Scientist: How does a nanobody grip a helix whose exposed leucines sit among charged side chains, next to loops that mix charges with aromatic rings? That is the problem at this site on 5-formyltetrahydrofolate cyclo-ligase from Cytophagales.

The target sequence is: MNKSALRKAYLEKRLLLTDDEVAVKSKAIKELLFSRLMMHRYDRVHCYLPVKERNEVDTSYILDTLHADFPVSVYVPKIEPDGILTHHLYEKDTPLELNRWNVPEPVNEGVSSEAFFKTEDDILVIAPLLAYDKSGNRIGYGKGYYDRFLSLKTENTLIVGLSFFEPEEHIPDAEETDVPLDYVFTAGRIWGF

The starting nanobody, numbered sequentially rather than by an antibody scheme, is: QVQLQESGGGLVQAGGSLRLSCAASGTTLGDSVMGWYRQAPGKERELVAGILADGELEYADSVKGRFTISRDNAKNTVYLQMNSLKPEDTAVYYCAVYDIDYDSDYYVYKYWGQGTQVTVSS

Here is the predicted structure of the unmutated complex.
Amino acid sequence: MNKSALRKAYLEKRLLLTDDEVAVKSKAIKELLFSRLMMHRYDRVHCYLPVKERNEVDTSYILDTLHADFPVSVYVPKIEPDGILTHHLYEKDTPLELNRWNVPEPVNEGVSSEAFFKTEDDILVIAPLLAYDKSGNRIGYGKGYYDRFLSLKTENTLIVGLSFFEPEEHIPDAEETDVPLDYVFTAGRIWGF
Amino acid sequence: QVQLQESGGGLVQAGGSLRLSCAASGTTLGDSVMGWYRQAPGKERELVAGILADGELEYADSVKGRFTISRDNAKNTVYLQMNSLKPEDTAVYYCAVYDIDYDSDYYVYKYWGQGTQVTVSS
Repeated sequence: MNKSALRKAYLEKRLLLTDDEVAVKSKAIKELLFSRLMMHRYDRVHCYLPVKERNEVDTSYILDTLHADFPVSVYVPKIEPDGILTHHLYEKDTPLELNRWNVPEPVNEGVSSEAFFKTEDDILVIAPLLAYDKSGNRIGYGKGYYDRFLSLKTENTLIVGLSFFEPEEHIPDAEETDVPLDYVFTAGRIWGF
Repeated sequence: QVQLQESGGGLVQAGGSLRLSCAASGTTLGDSVMGWYRQAPGKERELVAGILADGELEYADSVKGRFTISRDNAKNTVYLQMNSLKPEDTAVYYCAVYDIDYDSDYYVYKYWGQGTQVTVSS
């Protein structure tokens, strides 16, 4: 099954989950993440805002925990009109607006991917995905935003994914420029690569 | 105007079988994503079984090996064959059909049936 077919199938599988199932599994993913990562060792945590209409893992449980219990700087992405991500400090009172795709985005000023990675800080990136394989390759929504962002990562960057599903054995068509995940957290298990 | 009508529910003794049907009108099911869901009294609605656009099947762990989802496009109908029924399978069963736009916006709209009662006695 090629990448396009896998995107379609995994979106469909995720959409079949009810709101309650998404919430229960998302809470379990959050609990596993914080029990297994030493979150206080990171200076920056970059995490996507969840799109409810697409039944994404509800990262609000993660973001709320970070704000309540950890001194880390939290950043969220925004998609600019030219298709490039900008990265915005996200605090509990940061205002959000829905874009034309009903994706919540920060209204404060952000930084470029280069500026975000121009640091000696320890960085955790929580990347969105639809599917992943046993080698850490991931399938996103097909626009390459995160591959371009992550191509600039430092040696102090850990990249994790969140998923309701187990990995594929192998995702075809992996490109040399694709940036693999280090781990994926599911409701009951961590996959390392 | 899309309408879904479930049928085939009823009272059955534990260990028995039922076959639920969901007939669609106002649309052609084709390769639509479809699911069977259930809601027991006082509980949240949960996924029971799904069929993806390419025909791949999904089942809740609690029903694997006992239930089978299928569709018959000539009859514009999706089925749930329920075998080895247990009292905990007692619920209202709903079918759902998804209208998904797979372009960059990933538009989704979900149509629901009215439900059919399944009661499994011990």

Colleague: However plausible, all the structures and binding effects here are computed, not measured.

Scientist: Binder Met34, in CDR1, only grazes target Leu16. How would you characterise the outcome of M34A?

Colleague: Predicted binding is about unchanged, so the starting design stays. Alanine also just brushes Leu16, and binder Val33 loses its contact there. The methionine seems to contribute little directly.

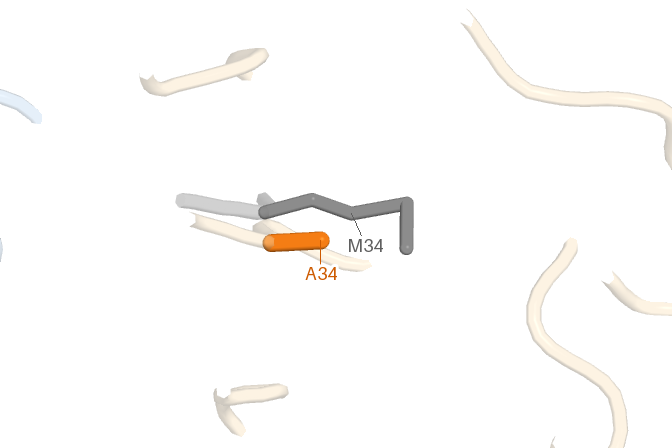
M34A, with no target residue near enough to draw; close-ups show old side chains in gray, new ones in orange and target residues in blue. Dashes in these pictures mark polar contacts in a single prediction; the discussion ignores those that don't recur across predictions.

Scientist: Binder Asp54 skims target Met1, and Tyr98 rests against target Leu16. Binder Tyr106 contacts target Leu11, Arg54 and Tyr141, hydrogen-bonding to the Tyr141 backbone. Is D54E+Y98P+Y106H expected to increase affinity?

Colleague: No, a large decrease is expected, and no reliable complex emerges. Proline may distort the base of CDR3, but the mutations can't be judged separately.

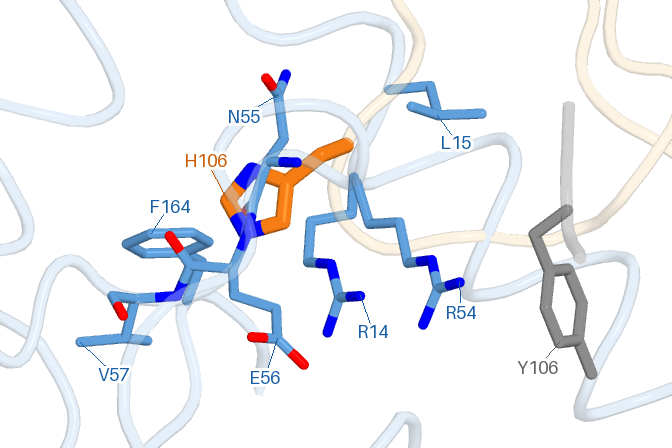
Y106H, laid onto the earlier pose, near target Arg14, Leu15, Arg54 and Asn55.

Scientist: Binder Glu58 lies against target Lys13 and Leu16, Tyr98 against Leu16, and Tyr102 against Lys8 and Glu12, with a hydrogen bond to Glu12. Does E58I+Y98F+Y102P undermine the best design so far?

Colleague: No, it is predicted to keep pace, without replacing it. Ile58 retains Lys13, Phe98 retains Leu16, and Pro102 makes no lasting contact. New CDR3 contacts with target Leu11 and Trp101 may compensate.

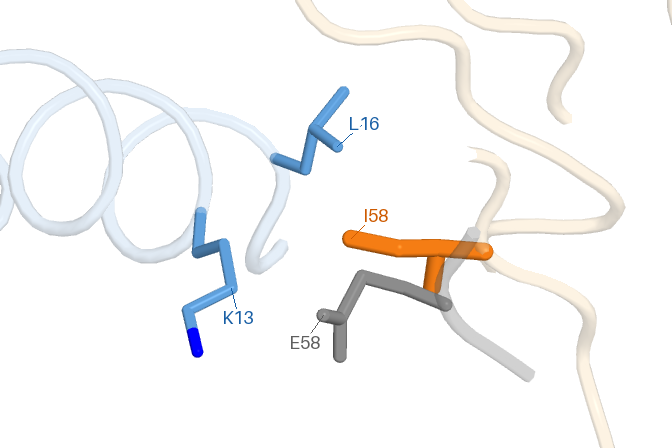
E58I beside target Lys13 and Leu16.

Scientist: Binder Asp105 touches target Trp101 and hydrogen-bonds through its backbone to target Arg54. What is the outcome of D105Y?

Colleague: Essentially unchanged binding is predicted, so it isn't kept. Tyrosine preserves the backbone bond and spreads across the target loops, reaching Ile79, Val103, Tyr141, Lys143 and Tyr145. However, contacts with helix residues Ala9, Glu12 and Leu16 are lost, perhaps cancelling the gain.

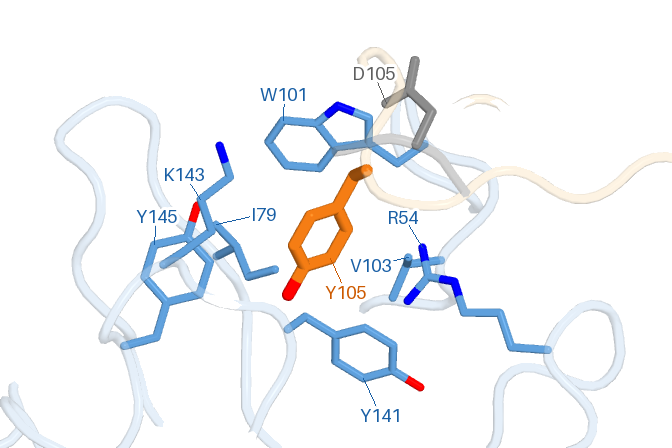
D105Y among target Arg54, Trp101, Tyr141, Lys143 and Tyr145.

Scientist: Binder Leu52, in CDR2, sits against target Ala9, Glu12 and Lys13. Should L52R raise affinity?

Colleague: No, a decrease is expected. Arginine still touches Glu12 and Lys13 but loses Ala9 and forms no salt bridge. Binder Asp54 also ends up near the like-charged Glu12. That repulsion, or a positive charge beside Lys13, may explain the decline.

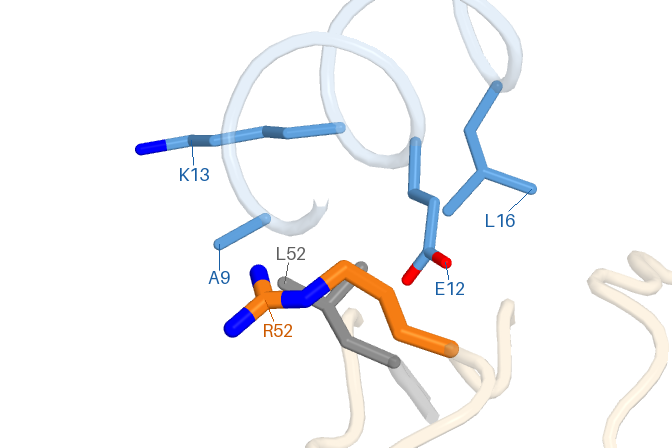
L52R beside target Ala9, Glu12, Lys13 and Leu16.

Scientist: Binder Val33 contacts target Glu12 and Leu16, Tyr98 shares Leu16, and Asp105 meets Arg54 and Trp101. Does V33A+Y98R+D105E weaken what already works?

Colleague: Yes, severely in the prediction, which finds no dependable binding arrangement. Shrinking one neighbour of Leu16 and charging another could spoil its hydrophobic surroundings, though neither is tested alone.

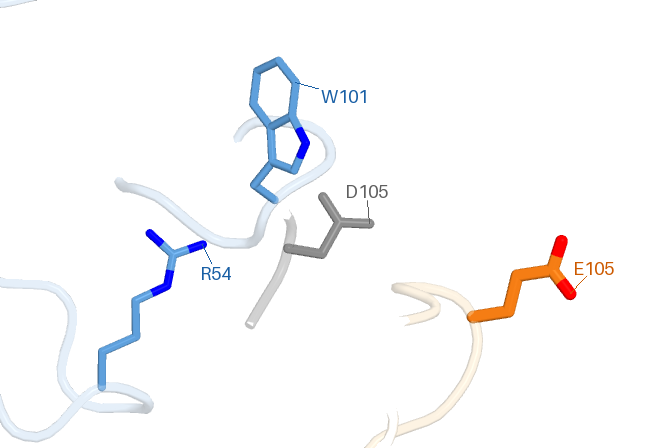
D105E, laid onto the earlier pose, near target Arg54 and Trp101.

Scientist: Binder Leu52 touches target Ala9, Glu12 and Lys13, the Ala53 backbone bonds to Glu12, and Tyr102 meets Lys8 and Glu12. How does L52W+A53R+Y102R fare?

Colleague: Predicted binding is greatly impaired, and the nanobody can't be placed with confidence. Extra bulk and positive charge near Lys8 and Lys13 are plausible causes, but the individual effects are unknown.

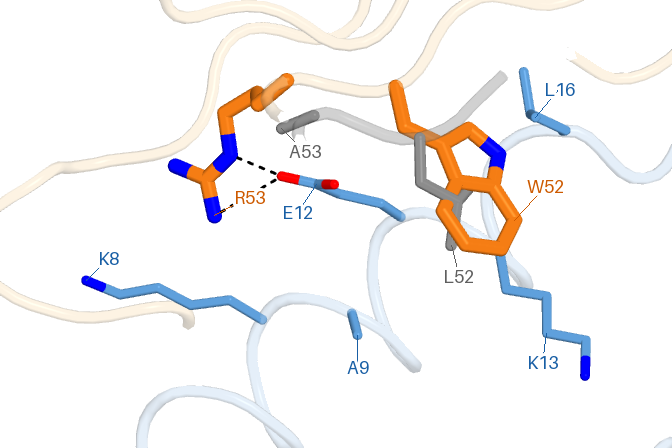
L52W+A53R near target Lys8, Ala9, Glu12, Lys13 and Leu16.

Scientist: Back to binder Met34 and its glancing contact with target Leu16. Is M34G expected to increase affinity?

Colleague: Yes, an increase is expected, and this becomes the best design so far. Glycine itself still hardly reaches Leu16. In CDR3, binder Ile100 gains target Leu11, Asp105 forms a salt bridge with Arg54, and Lys110 hydrogen-bonds to Asn55, while Tyr102 lets go of Glu12. Since alanine gives no such benefit, glycine's backbone freedom may let the loops settle differently.

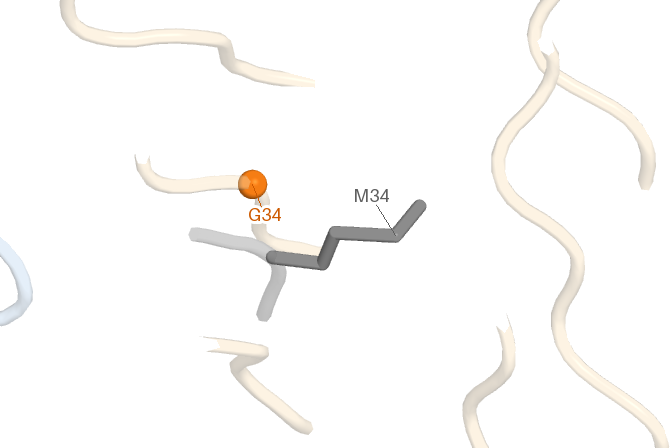
M34G, with no target residue within drawing range.

Scientist: With Gly34 in place, binder Ala53 bonds through its backbone to target Glu12, Tyr98 covers Leu15 and Leu16, and Tyr107 brushes Trp101 and Asn102. Does A53S+Y98F+Y107K undermine that design?

Colleague: No, it is predicted to build on it, so all three mutations carry forward. Ser53 keeps the backbone bond and adds a side-chain hydrogen bond to Glu12. Phe98 holds both leucines, Lys107 has no stable contact, and binder Tyr106 gains a backbone bond to target Arg54. A hydroxyl suits a carboxylate and a phenyl ring suits leucines, but the credit belongs to the set.

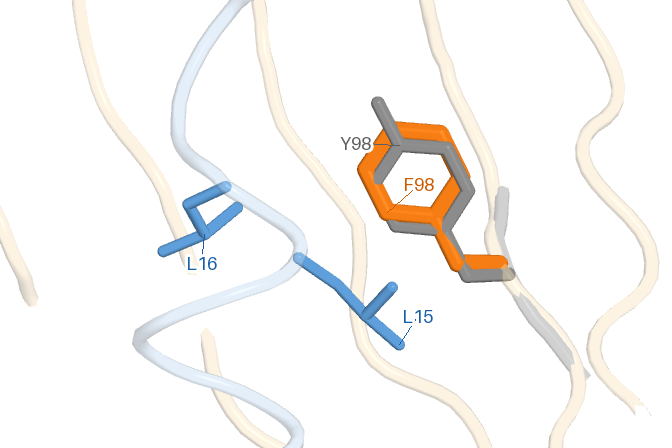
Y98F against target Leu15 and Leu16.

Scientist: Binder Leu52 now touches only target Glu12. How would you describe the effect of L52F?

Colleague: Binding is computed to stay about level, and leucine remains. The ring extends to Lys13 and Leu16, but binder Glu58 loses Leu16, so this may be just an exchange of contacts.

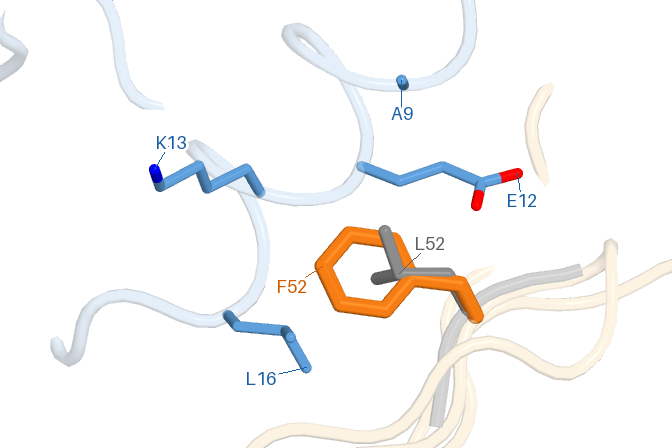
L52F beside target Ala9, Glu12, Lys13 and Leu16.

Scientist: Binder Tyr106 nestles against target Leu11, Arg54 and Tyr141, hydrogen-bonding to the latter two. Would Y106W increase affinity?

Colleague: No real change is expected, so tyrosine stays. Tryptophan keeps Leu11, Tyr141 and the backbone bond to Arg54, and adds Arg7 and Leu130. It gives up the packing with Arg54 and the bond to Tyr141, which may offset its greater reach.

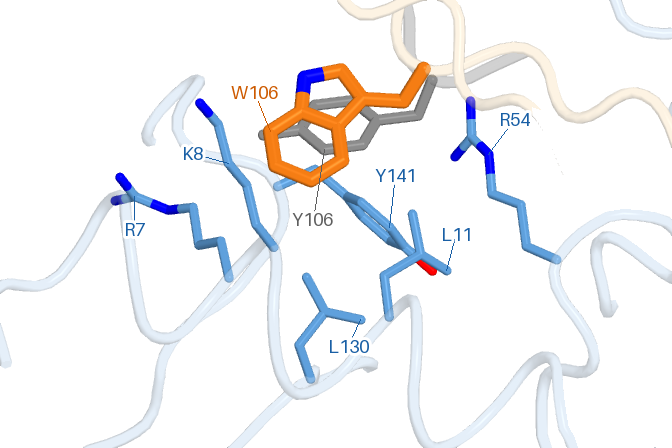
Y106W among target Arg7, Leu11, Arg54, Leu130 and Tyr141.

Scientist: Binder Ser32 has no consistent target partner, Ile100 contacts target Leu11 and Leu15, and Ser104 skims Trp101. Does S32K+I100V+S104E set the design back?

Colleague: No, it holds level in the prediction, and isn't adopted. Both new charges stay peripheral. The shorter Val100 loses Leu15, while binder Tyr102 picks up Leu11, possibly making up for it.

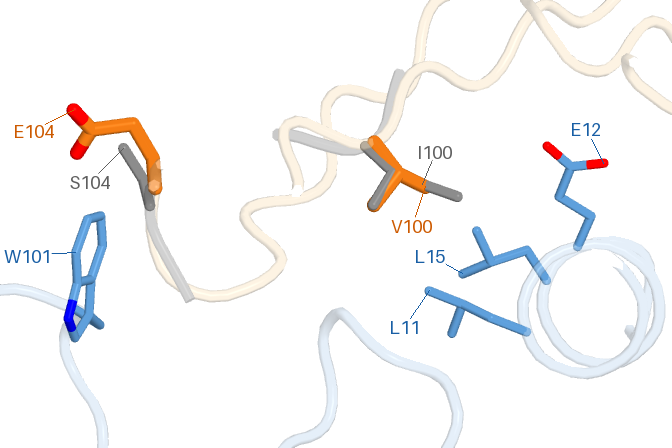
I100V+S104E near target Leu11, Glu12, Leu15 and Trp101.

Scientist: Binder Asp105 still touches target Trp101 and has its backbone bond to Arg54. What comes of D105G?

Colleague: Predicted binding is about the same, so aspartate stays. Glycine loses Trp101 but keeps the bond. Together with the tyrosine result, that suggests the backbone matters more here than the side chain.

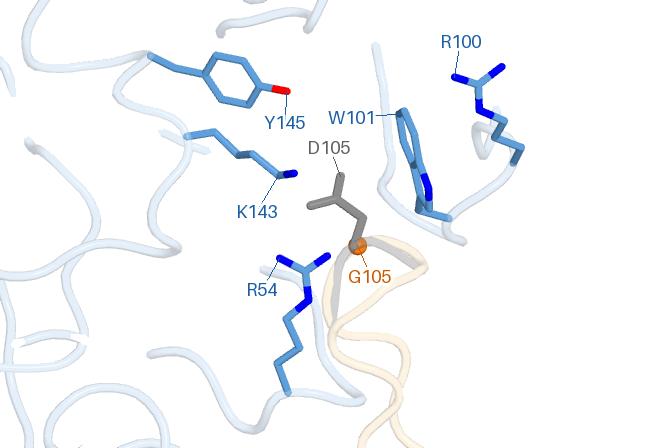
D105G near target Arg54, Arg100, Trp101, Lys143 and Tyr145.

Scientist: Binder Val33 meets target Glu12 and Leu16, and Gly50 grazes Leu16. Binder Lys110 lies along target Glu53, hydrogen-bonding to its backbone and to Asn55. Is V33L+G50Y+K110N expected to bind more tightly?

Colleague: No, a large decrease is expected. Leu33 keeps the valine's partners and Tyr50 presses against Leu16, but Asn110 loses hold of the target loop. The shorter, neutral side chain, crowding around Leu16, or both could be responsible.

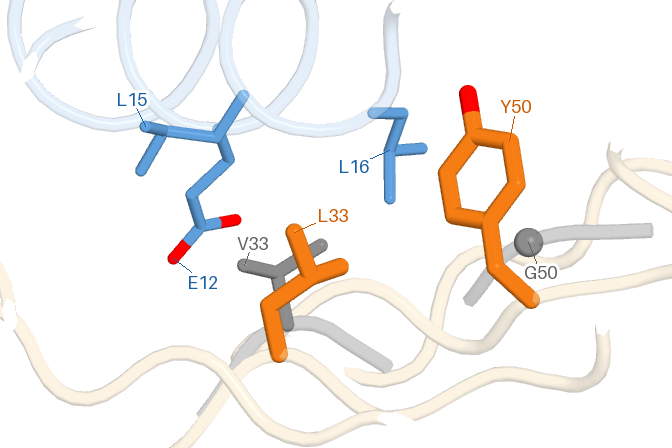
V33L+G50Y beside target Glu12, Leu15 and Leu16.

Scientist: Binder Glu58 touches target Leu16, Ser104 brushes Trp101, and Tyr106 engages Leu11, Arg54 and Tyr141. Does E58Q+S104T+Y106N undermine the best design so far?

Colleague: No, it is predicted to keep pace, though it isn't kept. Gln58 adds Lys13, Thr104 stays marginal, and binder Tyr102 regains its bond to Glu12. Asn106 only skims the tyrosine's partners, and the contacts don't clearly explain why that costs so little.

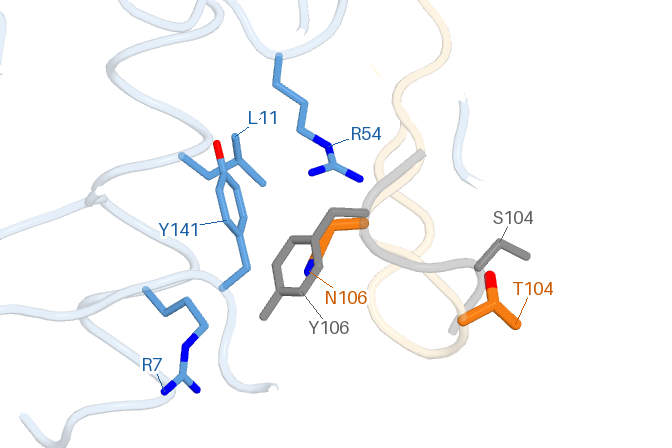
Y106N+S104T near target Arg7, Leu11, Arg54 and Tyr141.

Scientist: Which design is best overall?

Colleague: The one carrying M34G+A53S+Y98F+Y107K, which has a confidently modelled interface and is predicted to bind better than the start.

Its sequence is: QVQLQESGGGLVQAGGSLRLSCAASGTTLGDSVGGWYRQAPGKERELVAGILSDGELEYADSVKGRFTISRDNAKNTVYLQMNSLKPEDTAVYYCAVFDIDYDSDYKVYKYWGQGTQVTVSS

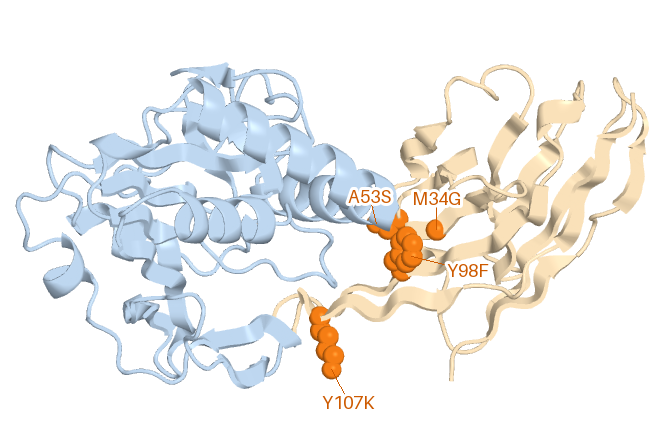
The final complex, with the target pale blue, the binder pale orange and the side chains that differ from the start as orange spheres.

Scientist: So what does this target want from a binder?

Colleague: The predictions favor hydrophobic cover for target Leu11, Leu15 and Leu16, supplied by binder Val33, Leu47, Phe98, Ile100 and Val108, with framework Tyr37 bonding to the Leu16 backbone. They favor glycine at binder position 34 and, as part of a combination, a small hydrogen-bond donor at 53 facing target Glu12.

The target's Glu53 to Asn55 loop is held by the binder backbone at 105 and 106 and by the long, positive Lys110. Position 105 tolerates very different side chains. An aromatic ring at 106 fits against target Tyr141, but doesn't appear essential.

The predictions argue against arginine at binder position 52, where leucine or phenylalanine serves. Less certainly, because these come only in combinations, they discourage proline or arginine at 98, crowding around target Leu16, bulky positive residues facing the helix, and shortening Lys110. Extra contacts alone don't reliably improve predicted binding.